# Redesigning a nanobody against an acyl carrier protein

The starting design was a 122-residue nanobody with no reliably predicted position on its target, an acyl carrier protein from Actinomycetes. All structures and outcomes here came from computation, not from experiment.

Target: MSADRPDSGVDLIADILADLLDLESEQVTADTPLTAIDGWDSVNALRVLVYLERSSGASVDYERFTAATTVADLAALVAPVPANEGPVR

Starting nanobody: EVQLVESGGGVVQPGGSLRLSCAASGFTLDDRRNYWYRQAAGIERELIASIKALGSTSYVDSVKGRFTISRDNSENTMYLQMNSLRAEDTGLYYCARREINIFLGGRREIYWGQGTLVTVSS

Structure prediction before any mutation:
Amino acid sequence: MSADRPDSGVDLIADILADLLDLESEQVTADTPLTAIDGWDSVNALRVLVYLERSSGASVDYERFTAATTVADLAALVAPVPANEGPVR
Amino acid sequence: EVQLVESGGGVVQPGGSLRLSCAASGFTLDDRRNYWYRQAAGIERELIASIKALGSTSYVDSVKGRFTISRDNSENTMYLQMNSLRAEDTGLYYCARREINIFLGGRREIYWGQGTLVTVSS
Repeated sequence: MSADRPDSGVDLIADILADLLDLESEQVTADTPLTAIDGWDSVNALRVLVYLERSSGASVDYERFTAATTVADLAALVAPVPANEGPVR
Repeated sequence: EVQLVESGGGVVQPGGSLRLSCAASGFTLDDRRNYWYRQAAGIERELIASIKALGSTSYVDSVKGRFTISRDNSENTMYLQMNSLRAEDTGLYYCARREINIFLGGRREIYWGQGTLVTVSS
């Protein structure tokens, strides 16, 4: 398992996707198209959205979510290191 | 709050079977991946099985074909069916979940139950 670290939102999204869908975190990069992910469809995208909102403690902008095409786009929807964010703040 | 409560452990002879339960509260088990771990005396906890939100399962080689993880979403309960038990399966069995707390700086937190003891002895 990866150690805790203040890192890019991409690694966090990868772990979330690996919890929900049939993939492993190591298969994911920032450039990974969401449609290339096995199991990415409208129903499972909603499960990802709900997970993101619960994990961040905040609403996620739905229009930005539906416009997302890559893992990096999902990472941009949530603060990678919020105000209680990691060791710097 | 997140809570996991294991039950179903006991004493069983080699070759026997047990079914462990993990009752969850504070979350729904199908919202992400959840795990079974075990710990024998003197060693670190060992991952043995997991079940993903969509139902995909994974097992370590030492339990493949003998253990089956499953989930009943209407009861919010995860199970571990253990068959063909061996002495080396003796240990404290935990259910666990990993949560990713983006708001807390991306911390990955593991929530554990208290464990249920399985003893395989002749």

Residues are numbered sequentially along each chain, not by an antibody scheme. Each step changed the best nanobody so far, called the template.

## Step 1: L54V, F103V, G106Y and R108K

Predicted affinity was higher with L54V, F103V, G106Y and R108K, and this variant became the template. A defined pose emerged. In CDR3, Y106 lay against target P6, S8, G9, L12 and P80, while in CDR2, V54 met target D22. Binder V103 and K108 only grazed the surface. The tyrosine plausibly supplied packing that glycine could not, though its effect was not isolated.

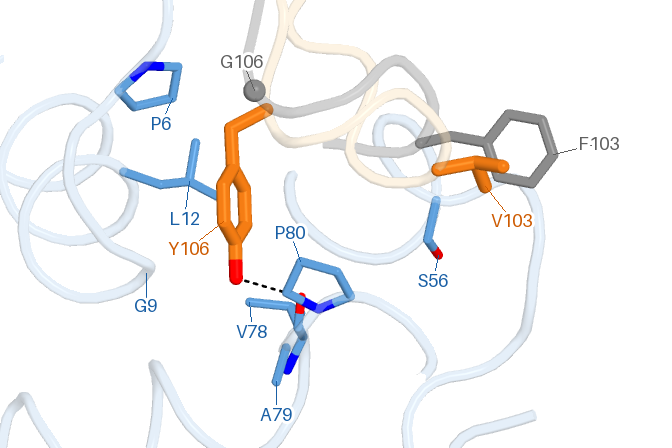
G106Y and F103V near target P6, L12, S56 and P80, with old side chains gray, new ones orange and target residues blue. Here and below, any dashes link polar atoms that lie close in one sampled model; only those that persist from model to model count as bonds in the text.

## Step 2: G26L and I102F

G26L with I102F left predicted binding about the same, so the template stayed. F102 kept the isoleucine's contacts and added target I16, while L26 in CDR1 made no lasting contact. Target D15 traded a salt bridge with binder R33 for one with K108, so gains and losses may have cancelled.

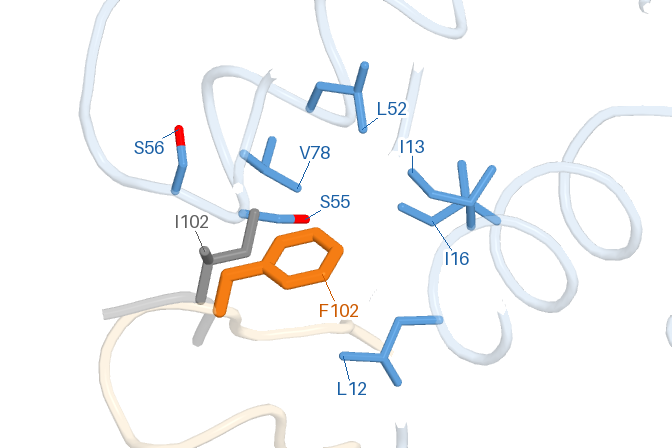
I102F among target L12, I16, S55, S56 and V78.

## Step 3: A53P, I100L and I102A

The calculation favored A53P, I100L and I102A, and all were carried forward. The pose shifted. In CDR3, I100 had packed against target L12, whereas L100 also reached D15, I16 and Y51. A102 gave up side-chain packing but kept its backbone hydrogen bond to target S55.

In CDR2, P53 exchanged a backbone hydrogen bond to target D19 for packing against L20, and binder R98 gained a salt bridge to that aspartate. Together, the changes may have let the loops settle better against the target's helices.

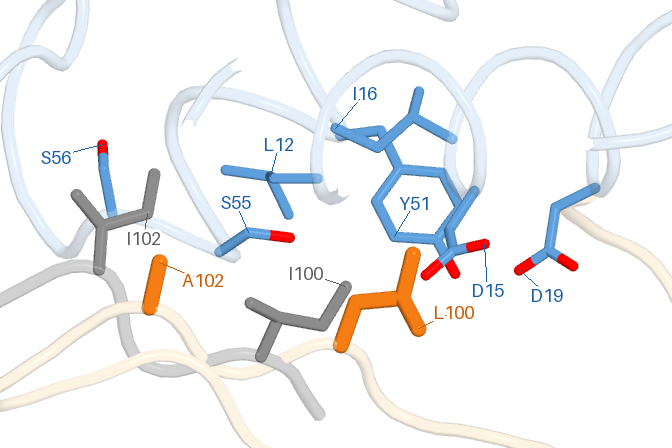
I100L and I102A beside target L12, I16, Y51 and S55.

## Step 4: K52N, V54L, L100I and A102L

Combining K52N, V54L, L100I and A102L gave a far poorer predicted binder, with no dependable pose. In the template, K52 had bonded to the backbone of target A18, L21 and L23 and paired with E24. Shorter, neutral asparagine could hardly do all of that, although the other changes may share the blame.

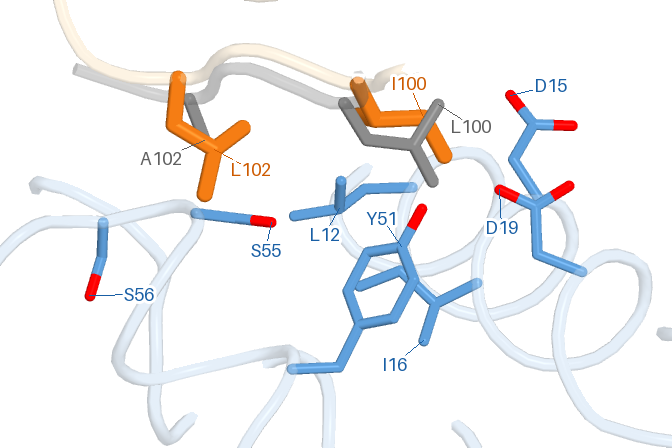
L100I and A102L with target L12, I16, Y51 and S56.

## Step 5: R33H and N101F

R33H and N101F were strongly disfavored by the calculation, and the nanobody could no longer be placed reliably. R33 in CDR1 had rested on target D19 and formed a salt bridge with E24, while binder N101 only brushed target S55. Histidine, shorter and mostly uncharged, is probably a poor substitute beside these acids.

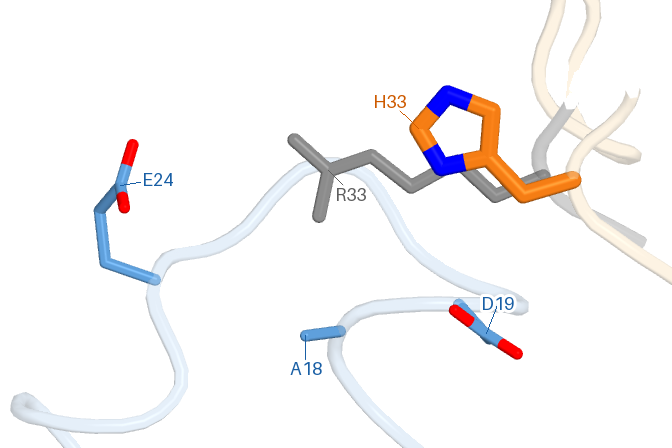
R33H near target A18, D19 and E24.

## Step 6: R32Y, K52N, V54L and L100I

With R32Y, K52N, V54L and L100I, predicted affinity was lower. Y32 replaced a close approach of like charges with a hydrogen bond to target R54, an apparent gain. However, N52 bonded only to target D22, forfeiting the lysine's backbone bonds and salt bridge, and I100 lost contact with target L12. Those losses seem to have weighed more.

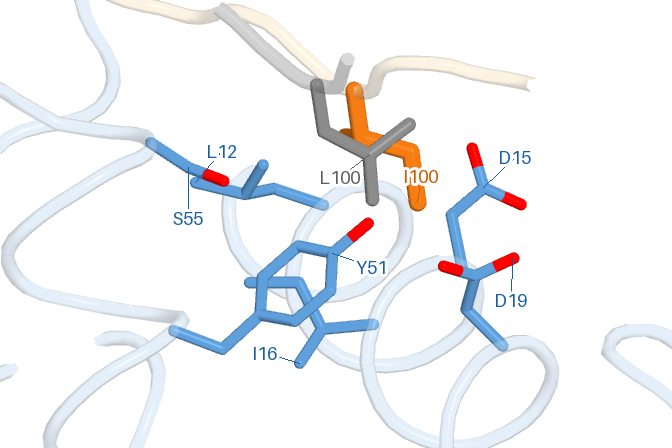
L100I amid target L12, D15, I16, D19 and Y51.

## Step 7: R33G, Y35F, G105S and Y106F

R33G, Y35F, G105S and Y106F were predicted to impair binding severely, leaving no clear pose. Glycine removed the charge that had paired with target E24, and phenylalanine lacks the hydroxyl with which Y106 could bond to target D15. Binder Y35 and G105 had made little or no contact, but might have supported the loops' shapes.

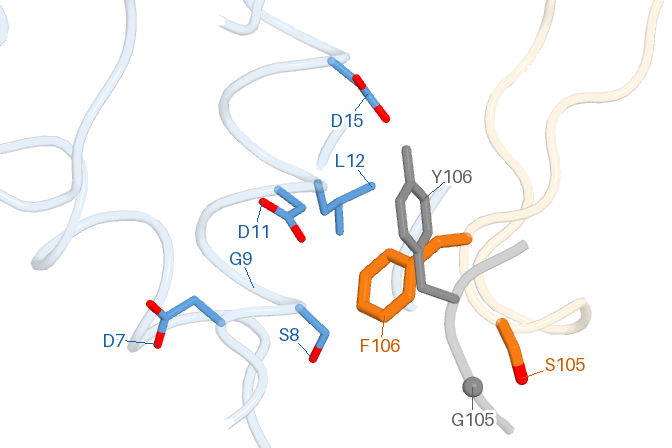
Y106F and G105S by target D11, L12 and D15.

## Step 8: D31E and L100I

D31E plus L100I was expected to reduce affinity. Binder residue 31 remained marginal. I100 still packed broadly but lost the backbone hydrogen bond to target S55, and the salt bridge from binder R98 to target D19 disappeared. Isoleucine branches closer to the backbone than leucine and may fit this site less comfortably.

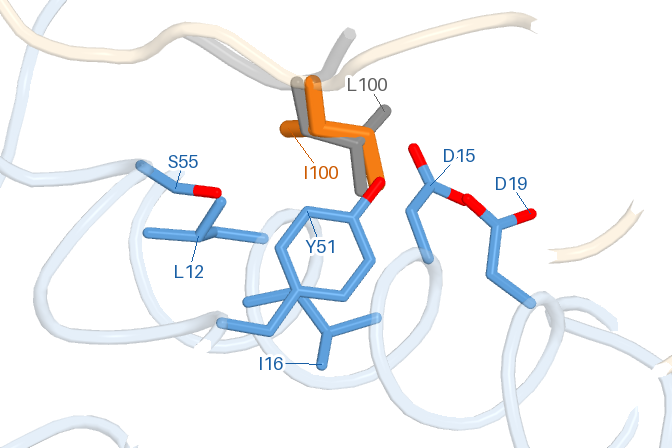
L100I alongside target I16, D19, Y51 and S55.

## Step 9: R33K, V54L and L100I

The variant with R33K, V54L and L100I was a poorer predicted binder. K33 kept the positive charge, yet lost the salt bridge to target E24 and the backbone bond to D19. L54 slipped off target L21, and I100 off target L12. Even conservative swaps apparently disturbed the fit.

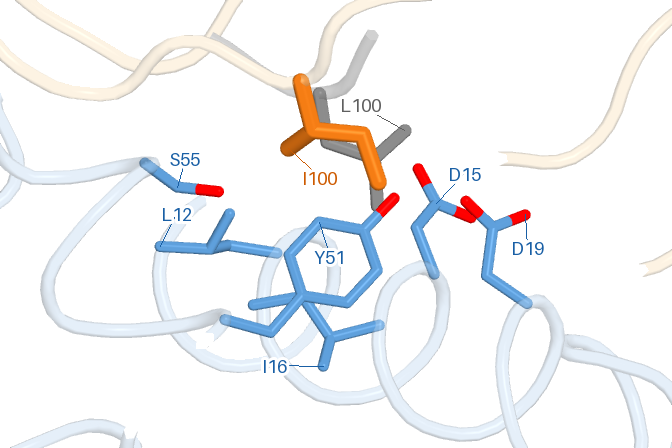
L100I facing target L12, D15, I16 and Y51.

## Step 10: R32K, K52D, V103I and Y106R

Predicted affinity fell sharply with R32K, K52D, V103I and Y106R, and no trustworthy pose remained. D52 put a negative charge where lysine had faced target E24 and backbone oxygens, which would likely repel it. Y106R also removed the ring that had covered target D11, L12 and D15.

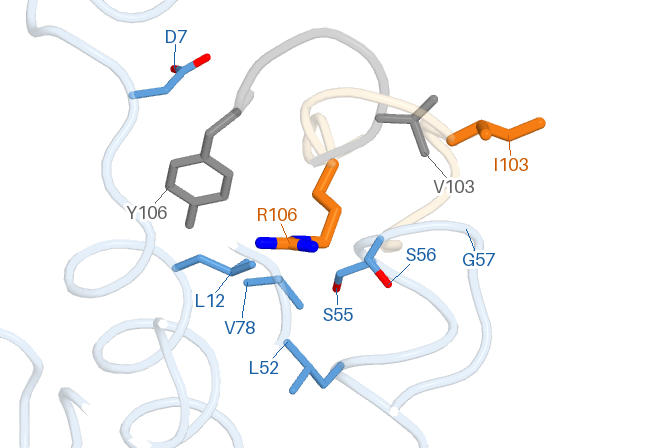
Y106R and V103I laid onto the template's pose, near target D7, L12 and S56.

## Step 11: Y35V, G105D and Y106F

The calculation heavily disfavored Y35V, G105D and Y106F, finding no convincing placement. F106 could not make the tyrosine's side-chain hydrogen bond to target D15, and D105 brought negative charge toward an acidic surface. Either could have mattered, as could shrinking binder Y35.

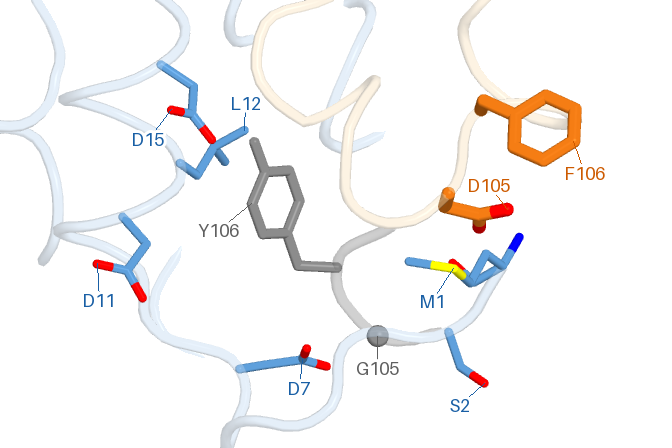
Y106F and G105D overlaid on the template's pose, with target D7, D11, L12 and D15.

## Step 12: K52R and S58N

K52R and S58N were predicted to improve binding, and this variant replaced the template from step 3. R52 kept the lysine's bonds, added a salt bridge to target D22, and packed along D19, L21 and D22. Binder S56 also settled against target D22, whereas N58 merely skimmed target E24. Arginine's broad, charged tip can donate several hydrogen bonds at once, which probably suits this acidic loop.

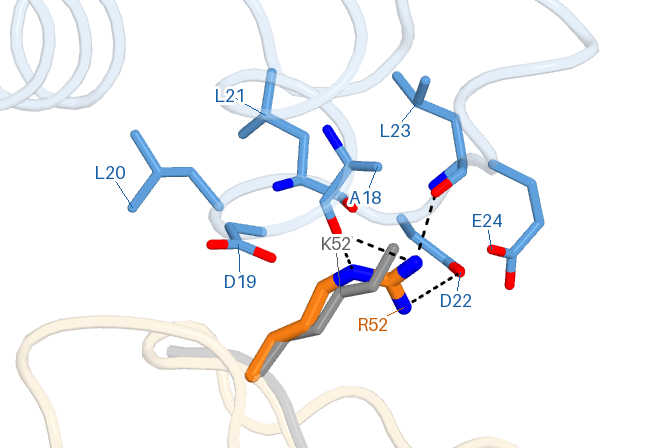
K52R at the target segment from A18 to E24.

## Step 13: S56H and V103Q

S56H and V103Q were expected to reduce affinity greatly, and the pose became uncertain. Histidine may be too bulky where the binder's serine had met target D22. V103 had only lightly touched target S55, S56 and G57, so its contacts explain little.

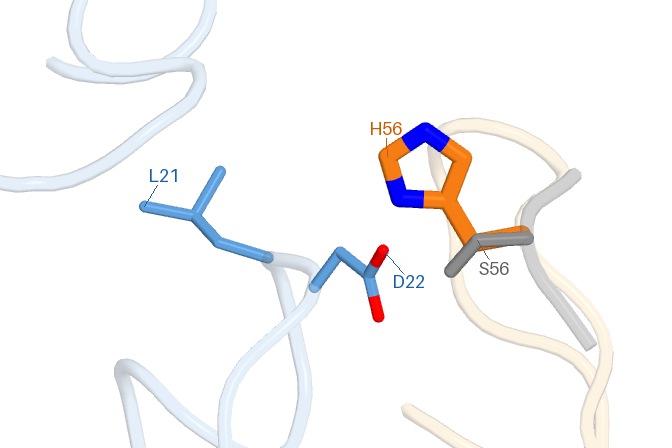
Binder S56H next to target L21 and D22.

## Step 14: R52Y and R98H

R52Y with R98H lowered predicted affinity. Y52 still lay against target L21 and D22 but made no salt bridges. In CDR3, R98 had paired with target D15 and D19, whereas H98 scarcely reached the surface. Rings apparently could not replace positive charge here.

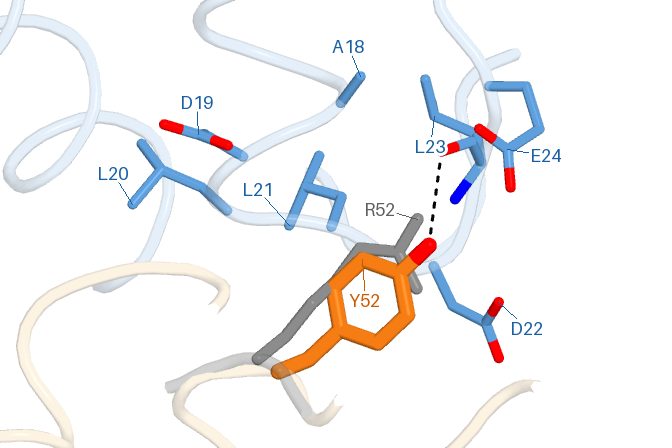
R52Y beside target L21, D22, L23 and E24.

## Step 15: L100G and Y106A

A much poorer predicted binder resulted from L100G and Y106A, with no settled pose. Both original side chains had covered target L12 and D15, and the leucine had also reached I16 and Y51. Trimming both presumably removed much of the interface's nonpolar core.

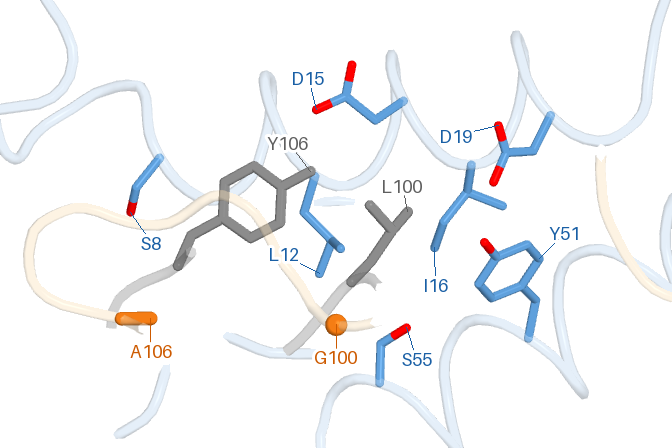
L100G and Y106A placed on the template's pose, near target L12, D15, I16 and Y51.

## Step 16: D31Q and N58H

D31Q and N58H were predicted to impair binding badly, and the model lost its defined pose. In this template, D31 formed a salt bridge with target R54, which neutral glutamine cannot make. N58 had hardly touched target E24, although histidine there may also have contributed.

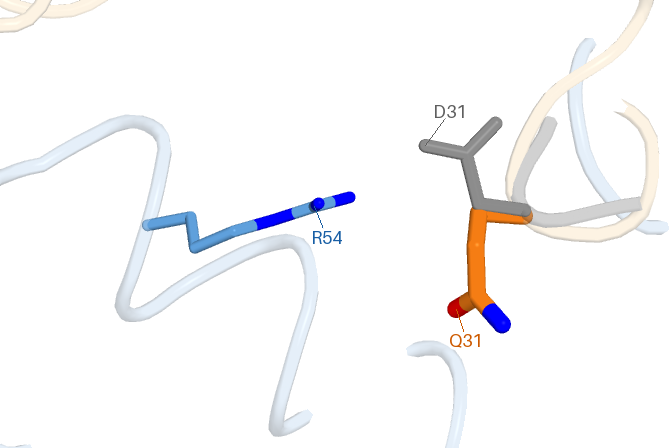
D31Q superimposed on the template's pose, opposite target R54.

## Step 17: N101I and L104G

N101I and L104G were expected to enhance affinity, and both were kept. Like the asparagine, I101 just brushed target S55, and binder residue 104 made no lasting contact before or after. The contacts do not explain the gain, though an effect on CDR3's shape is possible.

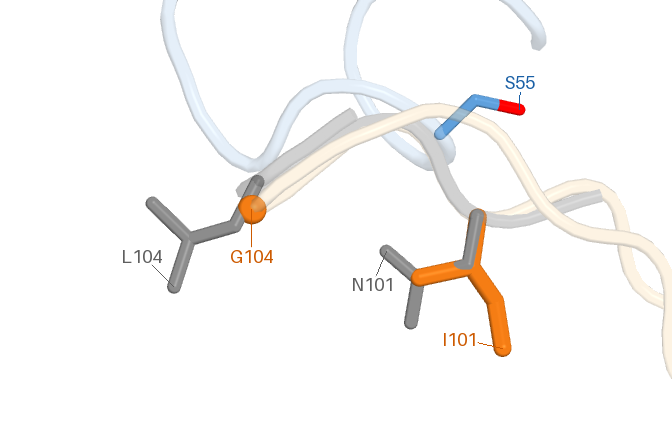
N101I and L104G with target S55.

## The final design

Step 17 produced the best design, a far better predicted binder than the start, with a moderately confident modelled interface. It carried K52R, A53P, L54V, S58N, I100L, N101I, I102A, F103V, L104G, G106Y and R108K.

Final nanobody: EVQLVESGGGVVQPGGSLRLSCAASGFTLDDRRNYWYRQAAGIERELIASIRPVGSTNYVDSVKGRFTISRDNSENTMYLQMNSLRAEDTGLYYCARRELIAVGGYRKEIYWGQGTLVTVSS

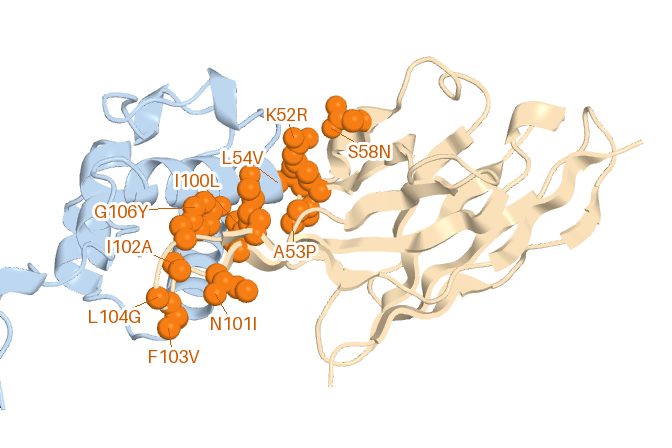
The final complex, with the target pale blue, the binder pale orange and side chains that differ from the start as orange spheres.

## What this target wants

The predictions favor long, positive side chains along the target's acidic stretch: binder R52 at target D22, E24 and the nearby backbone, R33 at target E24, R98 at target D19, and K108 at target D15. Binder D31 supplies the opposite charge for target R54.

They also favor nonpolar cover on the helices, with leucine at binder position 100 against target L12, I16 and Y51, and tyrosine at 106 to pack against target L12 and hydrogen-bond to D15. Compact binder residues complete the fit: P53, V54 and S56 along target L20 to D22, and A102 and V103 at target S55 and S56.

The calculations argue against neutralizing or reversing the paired charges, returning to isoleucine at binder position 100, stripping the ring or hydroxyl from Y106, and adding bulk at binder position 56. Because every step combined changes, each of these preferences remains an inference.